Minibinder mutations against an HTH tetR-type domain-containing protein

Target sequence: MLDACAELVDEVGYEGLTTTLLAERAEVAIGSVYQFFPDKRAIVQALTLRTMEAYLQRLDERFASADLTHWWDGVDAAIDEYISMHRTVPGFRTLHFGDVVDLHLLDEQRDNNGVIADQLARVLAERFGLSDVPDLRYHLEIAVEAADALIKLAFRRKPEGDERVLAEAKALIREYLHRQVDARTGAAQQ

Starting binder: SINLDMKKIDFKNLSYIQAFVVFEYFKKRGKGDEVMKKLTPNQQQFVERAERIAPKGFAELYLQ

Backbone model:
Amino acid sequence: MLDACAELVDEVGYEGLTTTLLAERAEVAIGSVYQFFPDKRAIVQALTLRTMEAYLQRLDERFASADLTHWWDGVDAAIDEYISMHRTVPGFRTLHFGDVVDLHLLDEQRDNNGVIADQLARVLAERFGLSDVPDLRYHLEIAVEAADALIKLAFRRKPEGDERVLAEAKALIREYLHRQVDARTGAAQQ
Amino acid sequence: SINLDMKKIDFKNLSYIQAFVVFEYFKKRGKGDEVMKKLTPNQQQFVERAERIAPKGFAELYLQ
């Protein structure tokens, strides 16, 4: 059923999505759809959780890798996996680019970025020794929001992602976070 | 019918959605707190998030 949801949202967009179309595509009775999805907002919430799970799983796999030797490698990996989600995960790009006018869905998308920031803060503190960086979680939240906006711009310009925009996004986030980590060196060096 | 045995579950290797499904299964049987204590911090955060936003019956999709 969720695979059918992801395919449909890519084919018809959020505005065209209906529980009737889902029932037809998934080849189930409409009552079975309503058991799980009373409306299309519920479908988007379910897809959001599934795509969030997929991203967090990719992060876990990347962060378990011995190839990450510097804290910036972890940040690069997180950005790369987020870009990859736009390229490879059905439904993700359409939901990410849609003009979402539902205030509850907008709040839930912001909560997802908070989870990402929490997990980045945890790995940077534990694996790379950045637990003493003042306000690390706050700075990562800013970085996640900025990266999200710039990656969205890149994929709005080109279906595969505008590479120039993606390179600028990485550079901007790198400079921002380096400044905050260097400020730790100045503030906590003592 | 599905009958999960908590003693046979390798909690640390559950995917985030599997952790939520397992939590929902045992919560209905009065053992939600017991499951939560066995989860990693990252799994706990996802489960808490999913509790707030998952549509009714979301966990049952993964049990069918």

All structures and effects described here were computational predictions, and none was tested in an experiment.

The first step changed binder Pro41 to Ala and Ala54 to Asp. The old residues only grazed target Arg122 and Leu49, respectively. Predicted target binding was greatly diminished, with no reliable placement of the mutant, so the start remained the working design. A charge beside a leucine may have been costly, though the mutations were not tried separately.

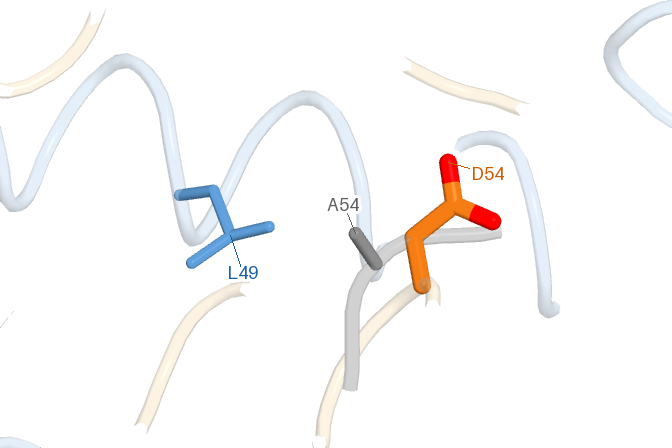
Ala54 to Asp near target Leu49, overlaid on the earlier pose, with the old side chain gray, the new one orange and target residues blue. Throughout, dashed lines are the polar contacts of just the one model drawn; the text follows the consensus of the predictions, so the two can differ.

The next step changed Ile17 to Leu and Gln64 to Glu. Ile17 rested against target Glu53, and Gln64 had no lasting contact. Honestly, the mutant looked like a wash in the prediction, and it was not kept. Leu17, similar in size and character, made the same contact, and Glu64 stayed free.

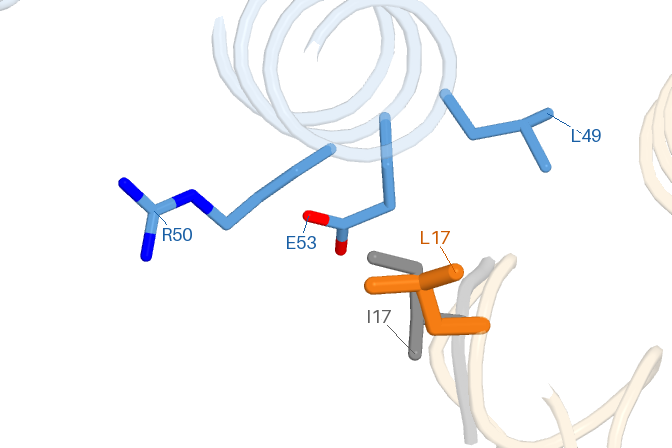
Ile17 to Leu, with target Leu49, Arg50 and Glu53.

Ser15 to Leu came with Glu60 to Ile. Ser15 brushed target Glu53 and Gln57, and Glu60 brushed target Phe36. Against the working design, predicted binding was far weaker, and the pose was uncertain. Both mutations made polar positions greasy, but such faint contacts did little to explain the loss.

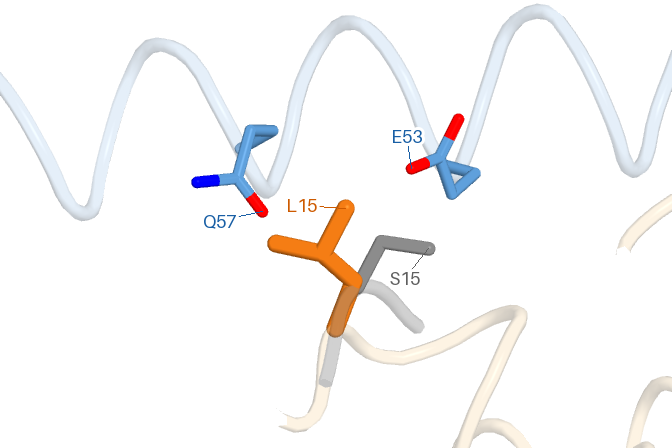
Ser15 to Leu, overlaid on the earlier pose, with target Glu53 and Gln57.

Phe46 to Leu was paired with Gln64 to Phe. Phe46, in the binder's third helix, lay against target Leu49, Met52 and Glu53, while Gln64 was free. Modelled binding was sharply diminished, and no dependable pose emerged. Leucine may have been too small to cover the surface under the ring.

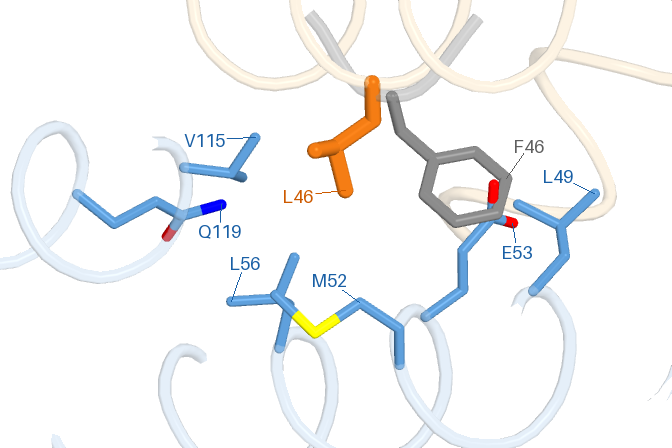
Phe46 to Leu, with target Leu49, Met52, Glu53 and Leu56.

Phe46 to Leu was then combined with Glu60 to Asn and Leu61 to Val. Besides the Phe46 contacts, this involved Glu60's light touch on target Phe36 and Leu61's packing against target Leu2, Phe36 and Phe37. The mutant looked like a long step backward in the prediction, again without a trustworthy pose. The shared mutation cast suspicion on Leu46, although a shorter Val61 could also have cost hydrophobic contact.

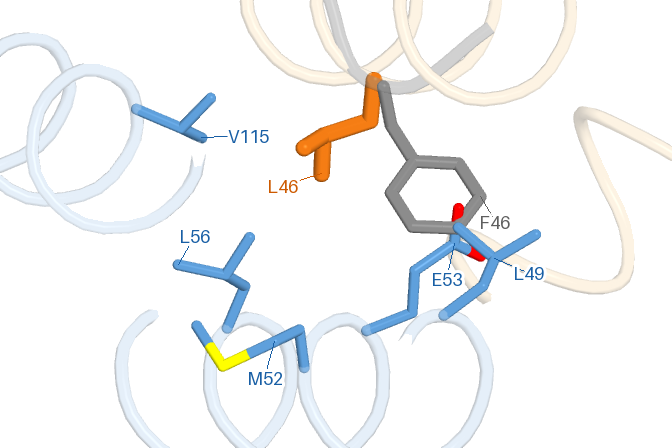
Phe46 to Leu, with target Leu49, Met52, Glu53 and Val115.

Another step changed Tyr16 to Asn and Gln45 to Trp. Tyr16 lay across target Glu53, Leu56, Gln57 and Asp60, hydrogen bonding to the last. Gln45 touched target Val115 and hydrogen bonded to Asp118 and Arg122. Compared with the working design, binding was predicted to be weaker, with no convincing placement. Asparagine probably lacked tyrosine's reach, and tryptophan may have been too bulky.

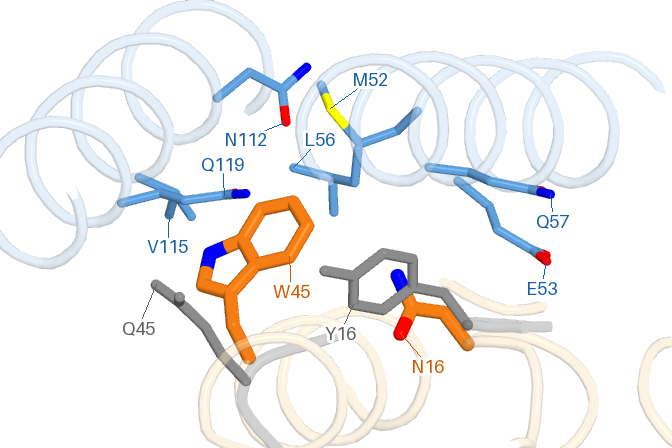
Gln45 to Trp and Tyr16 to Asn, with target Glu53, Leu56, Asn112 and Val115.

Pro55 to Leu accompanied Leu61 to His. Pro55, in a loop, sat against target Phe37, Ala42 and Ala46, and Leu61 against target Leu2, Phe36 and Phe37. Expected binding was greatly diminished, and the pose was unresolved. Either a looser loop or a more polar residue on this hydrophobic patch could have been responsible.

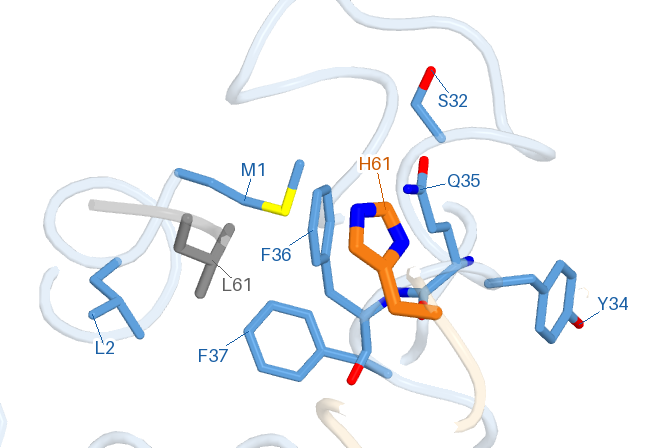
Leu61 to His, overlaid on the earlier pose, with target Leu2, Phe36 and Phe37.

Gln45 to Tyr was tried alone, replacing the residue that touched target Val115, Asp118 and Arg122. Honestly, the modelled mutant looked like an improvement, and it became the working design. Tyr45 packed against target Met52 and Val115 and hydrogen bonded to Asn112. Binder Ser15 and the backbone of Tyr16 and Ile17 gained hydrogen bonds to target Glu53, while binder Arg49 lost its salt bridge to target Asp111 and its bond to the Glu108 backbone. A ring with a polar tip apparently suited this mixed surface and reseated the binder.

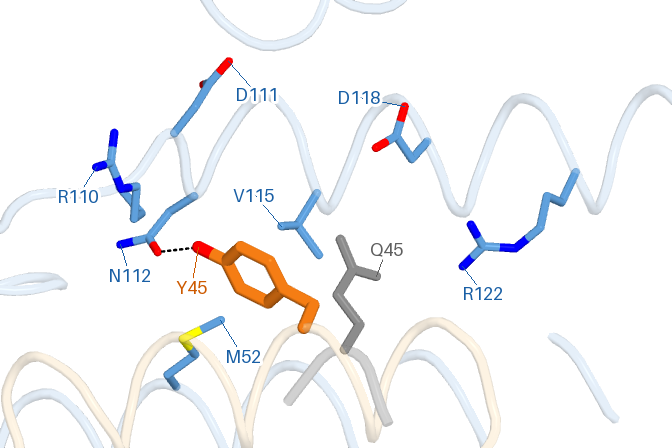
Gln45 to Tyr, with target Met52, Asn112, Val115, Asp118 and Arg122.

Ala50 to Arg came with Glu60 to Asn. Ala50 sat against target Leu49, and Glu60 now had no persistent contact. Relative to the working design, predicted binding was much weaker, and the mutant could not be placed reliably. A long, charged side chain probably fitted poorly where a methyl group had met the leucine.

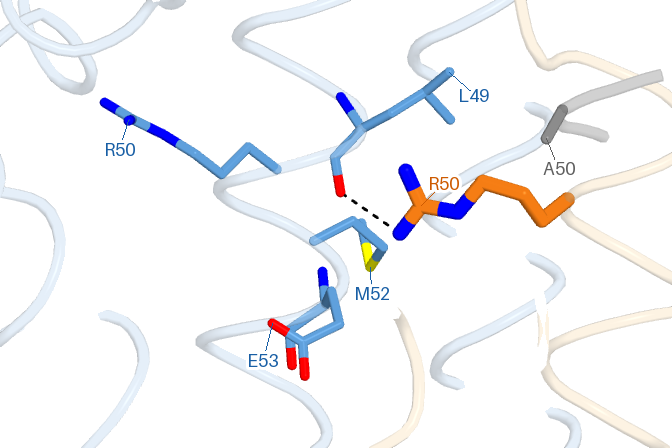
Ala50 to Arg, with target Leu49, Arg50, Met52 and Glu53.

Ser15 to Thr altered a residue that hydrogen bonded to target Glu53. Predicted binding was about preserved, and the working design kept serine. Threonine made the same bond, suggesting that the hydroxyl mattered more than the extra methyl.

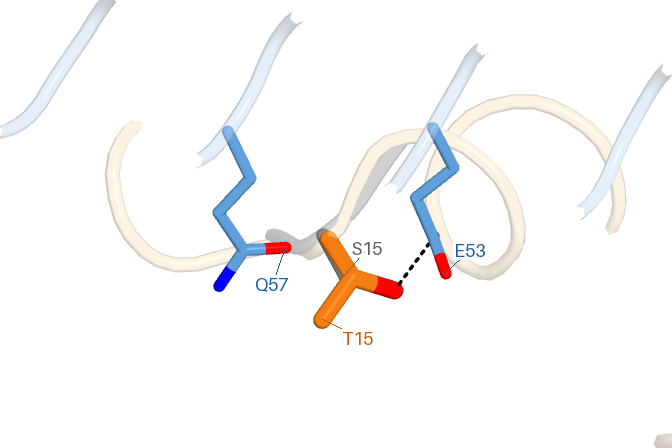
Ser15 to Thr, with target Glu53 and Gln57.

Ile53 to Asn replaced a side chain lying against target Thr48 and Leu49. The mutant looked like a step backward in the model and was dropped. Asn53 touched target Glu108 instead, binder Tyr16 lost its backbone bond to target Glu53, and binder Tyr45 left target Met52. In this design, isoleucine's hydrophobic contact seemed to help seat the helix.

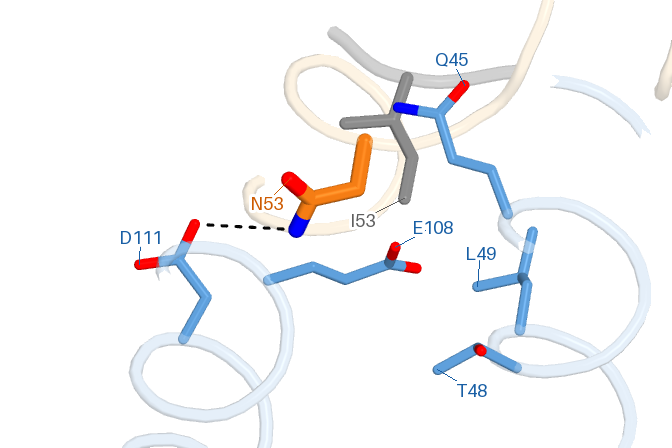
Ile53 to Asn, with target Thr48, Leu49 and Glu108.

Ala54 to Asn was made with Pro55 to Ala. Ala54 skimmed target Leu49, while Pro55 met target Phe37, Ala42, Gln45 and Ala46. Set against the working design, computed binding was weaker. Asn54 reached target Pro38, but Ala55 retained only Phe37. Despite some new contacts elsewhere, binder Ser15 and Tyr16 lost their bonds to target Glu53, suggesting that the altered loop had shifted the whole binder.

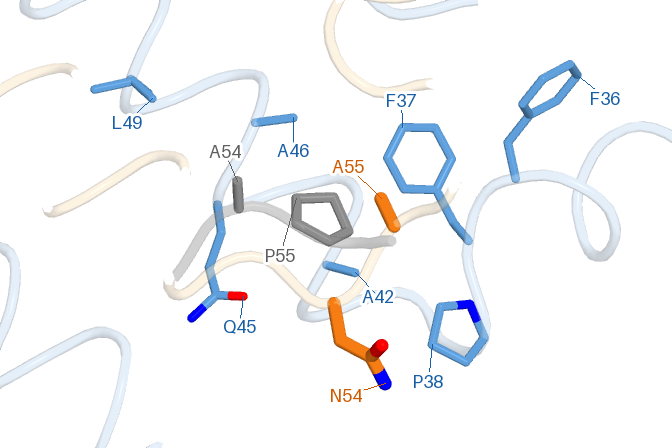
Pro55 to Ala and Ala54 to Asn, with target Phe37, Pro38, Ala42 and Ala46.

Tyr16 to Pro removed a ring that touched target Glu53, Leu56 and Asp60, at a position that hydrogen bonded to both acids. Predicted binding was severely diminished, with no credible pose. Proline has neither a hydroxyl nor a backbone NH, so it presumably lost both bonds along with the broad packing.

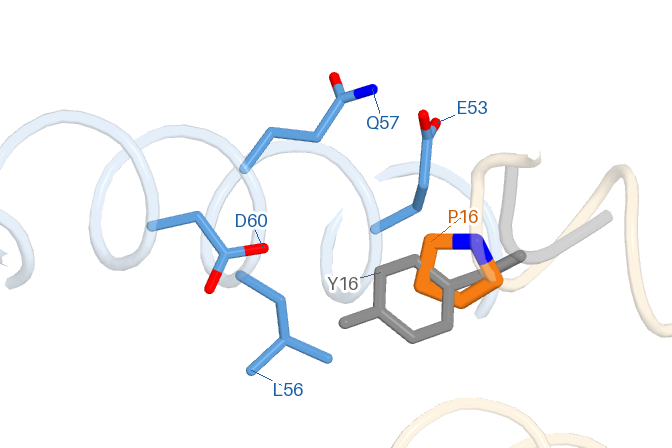
Tyr16 to Pro, with target Glu53, Leu56, Gln57 and Asp60.

Phe20 to Tyr was joined by Arg49 to Trp. Phe20 had no regular contact, and Arg49 touched target Met52 and bonded to the target's Phe97 backbone. In the prediction the mutant looked like an improvement, and both mutations were carried forward. Tyr20 reached target Leu49. Trp49 spread over target Thr48, Leu49, Met52, Asp111, Asn112 and Val115, hydrogen bonding to Asn112, while binder Tyr45 gave up Met52 and Val115. The indole probably filled this space between helices well, though its contribution was not isolated.

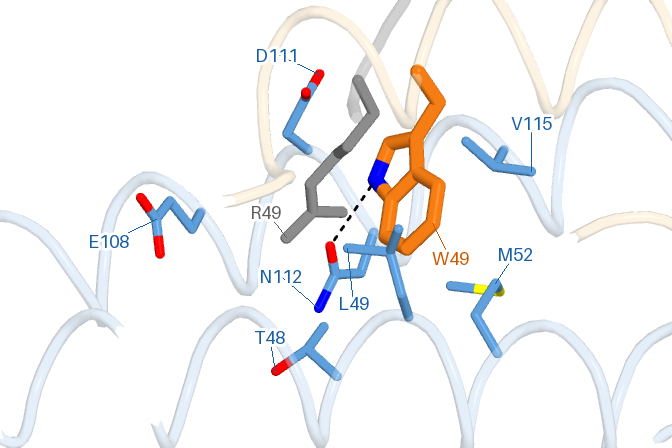
Arg49 to Trp, with target Thr48, Leu49, Met52, Asp111, Asn112 and Val115.

Pro55 to Lys changed the loop residue resting on target Ala42, Gln45 and Ala46. Versus the working design, predicted binding was far weaker. Lys55 made no stable contact, and binder Ile17, Tyr20 and Ile53 each lost one. Proline's compact, rigid ring likely both fitted the alanines and held the loop in shape.

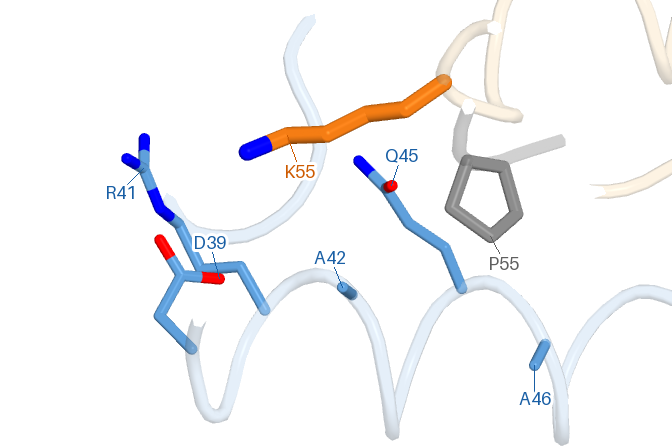
Pro55 to Lys, with target Ala42, Gln45 and Ala46.

Asn42 to Ser came with Ala59 to Val. Asn42 touched target Gln119 and hydrogen bonded to Asp60 and Arg122, whereas Ala59 had no consistent contact. Modelled binding was enhanced, and this became the working design. Ser42 bonded to target Arg122 and, through both backbone and side chain, to Gln119. Val59 stayed off the target. Serine may have allowed a closer approach, but an indirect effect of valine was also possible.

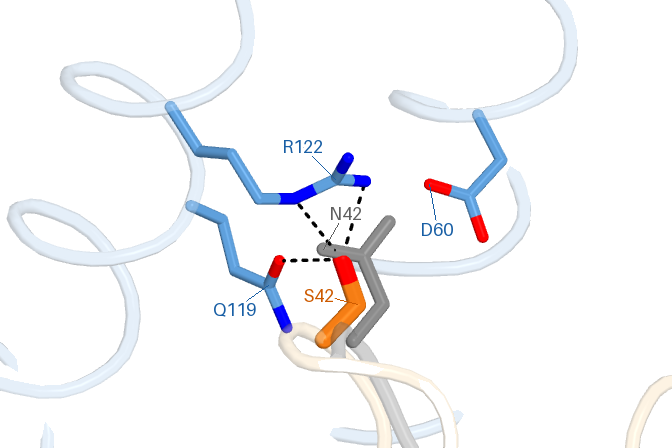
Asn42 to Ser, with target Asp60, Gln119 and Arg122.

Phe46 to Arg was paired with Arg52 to Glu. Phe46 covered target Met52, Glu53 and Leu56, and Arg52 formed a salt bridge with target Asp111. Honestly, the prediction looked like a large step backward. Arg46 formed a salt bridge with target Glu53, but binder residues 15 to 17 lost their bonds to it, and Glu52 held no contact. Arginine may have competed for Glu53, while glutamate was probably repelled by Asp111.

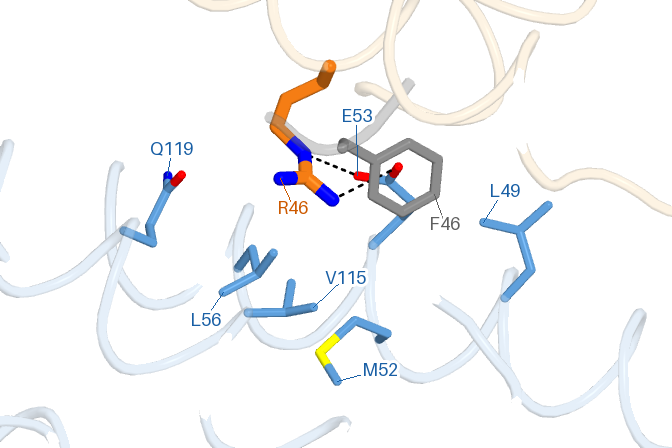
Phe46 to Arg, with target Met52, Glu53 and Leu56.

Ser42 to Met, Ile53 to Asn and Leu61 to Tyr were made together. Ser42 bonded to target Gln119 and Arg122, Ile53 touched target Leu49 and Glu108, and Leu61 met target Phe36 and Phe37. Against the working design, predicted binding was stronger, and all three were kept. Met42 lay along Gln119 and Arg122, Tyr61 extended to target Met1 and Leu2, and Asn53 made only glancing contacts. Added packing at 42 and 61 may have outweighed a cost at 53, or Trp49 may have made isoleucine dispensable.

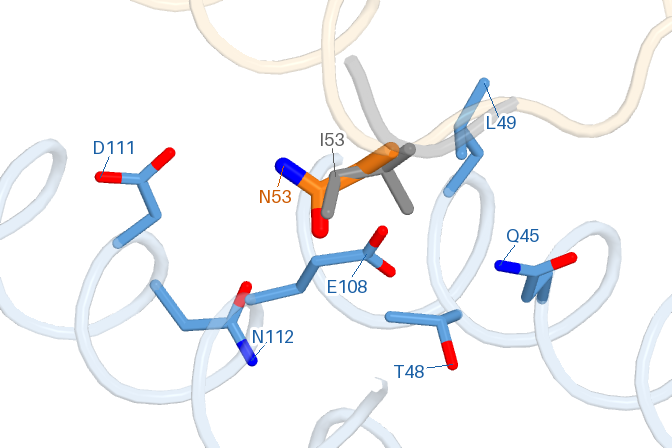
Ile53 to Asn, with target Gln45, Thr48, Leu49, Glu108, Asp111 and Asn112.

That mutant was the best overall, predicted to bind far better than the start and with a confidently modelled interface. It carried Tyr20, Met42, Tyr45, Trp49, Asn53, Val59 and Tyr61.

Final binder: SINLDMKKIDFKNLSYIQAYVVFEYFKKRGKGDEVMKKLTPMQQYFVEWAERNAPKGFVEYYLQ

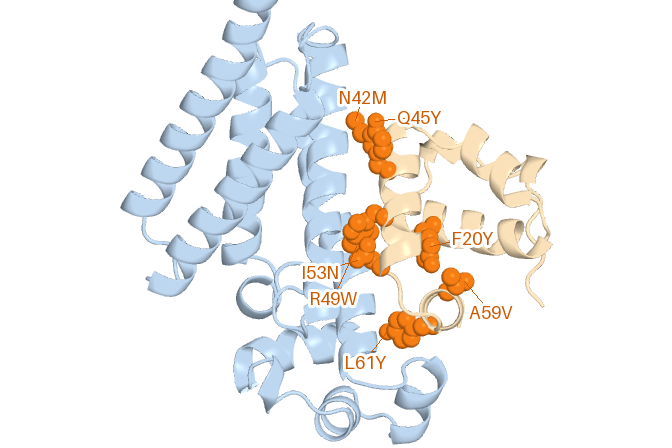
The final complex, with the target pale blue, the binder pale orange and side chains that differ from the start as orange spheres.

The predictions favored aromatic binder residues around target Leu49, Met52 and Val115, chiefly Phe46 and Trp49, with Tyr20 alongside. Tyr45, the only isolated gain, ended against target Asp118 and Gln119. Target Glu53 was best served by a small hydroxyl at binder 15 and free backbone NH groups at 16 and 17, with Tyr16 reaching target Asp60. The hydrophobic patch at target Leu2, Phe36 and Phe37 suited a large residue such as Tyr61, and target Ala42 and Ala46 suited Pro55 and the ring of Phe58. Binder Arg52 complemented target Asp111, while position 42 accepted either hydrogen bonding or packing.

The predictions argued against replacing binder Pro55, Tyr16 or Phe46, putting charges at binder 50 or 54 beside target Leu49, and placing an acid opposite target Asp111. Of these, only the cases for Pro55 and Tyr16 had support from single mutations.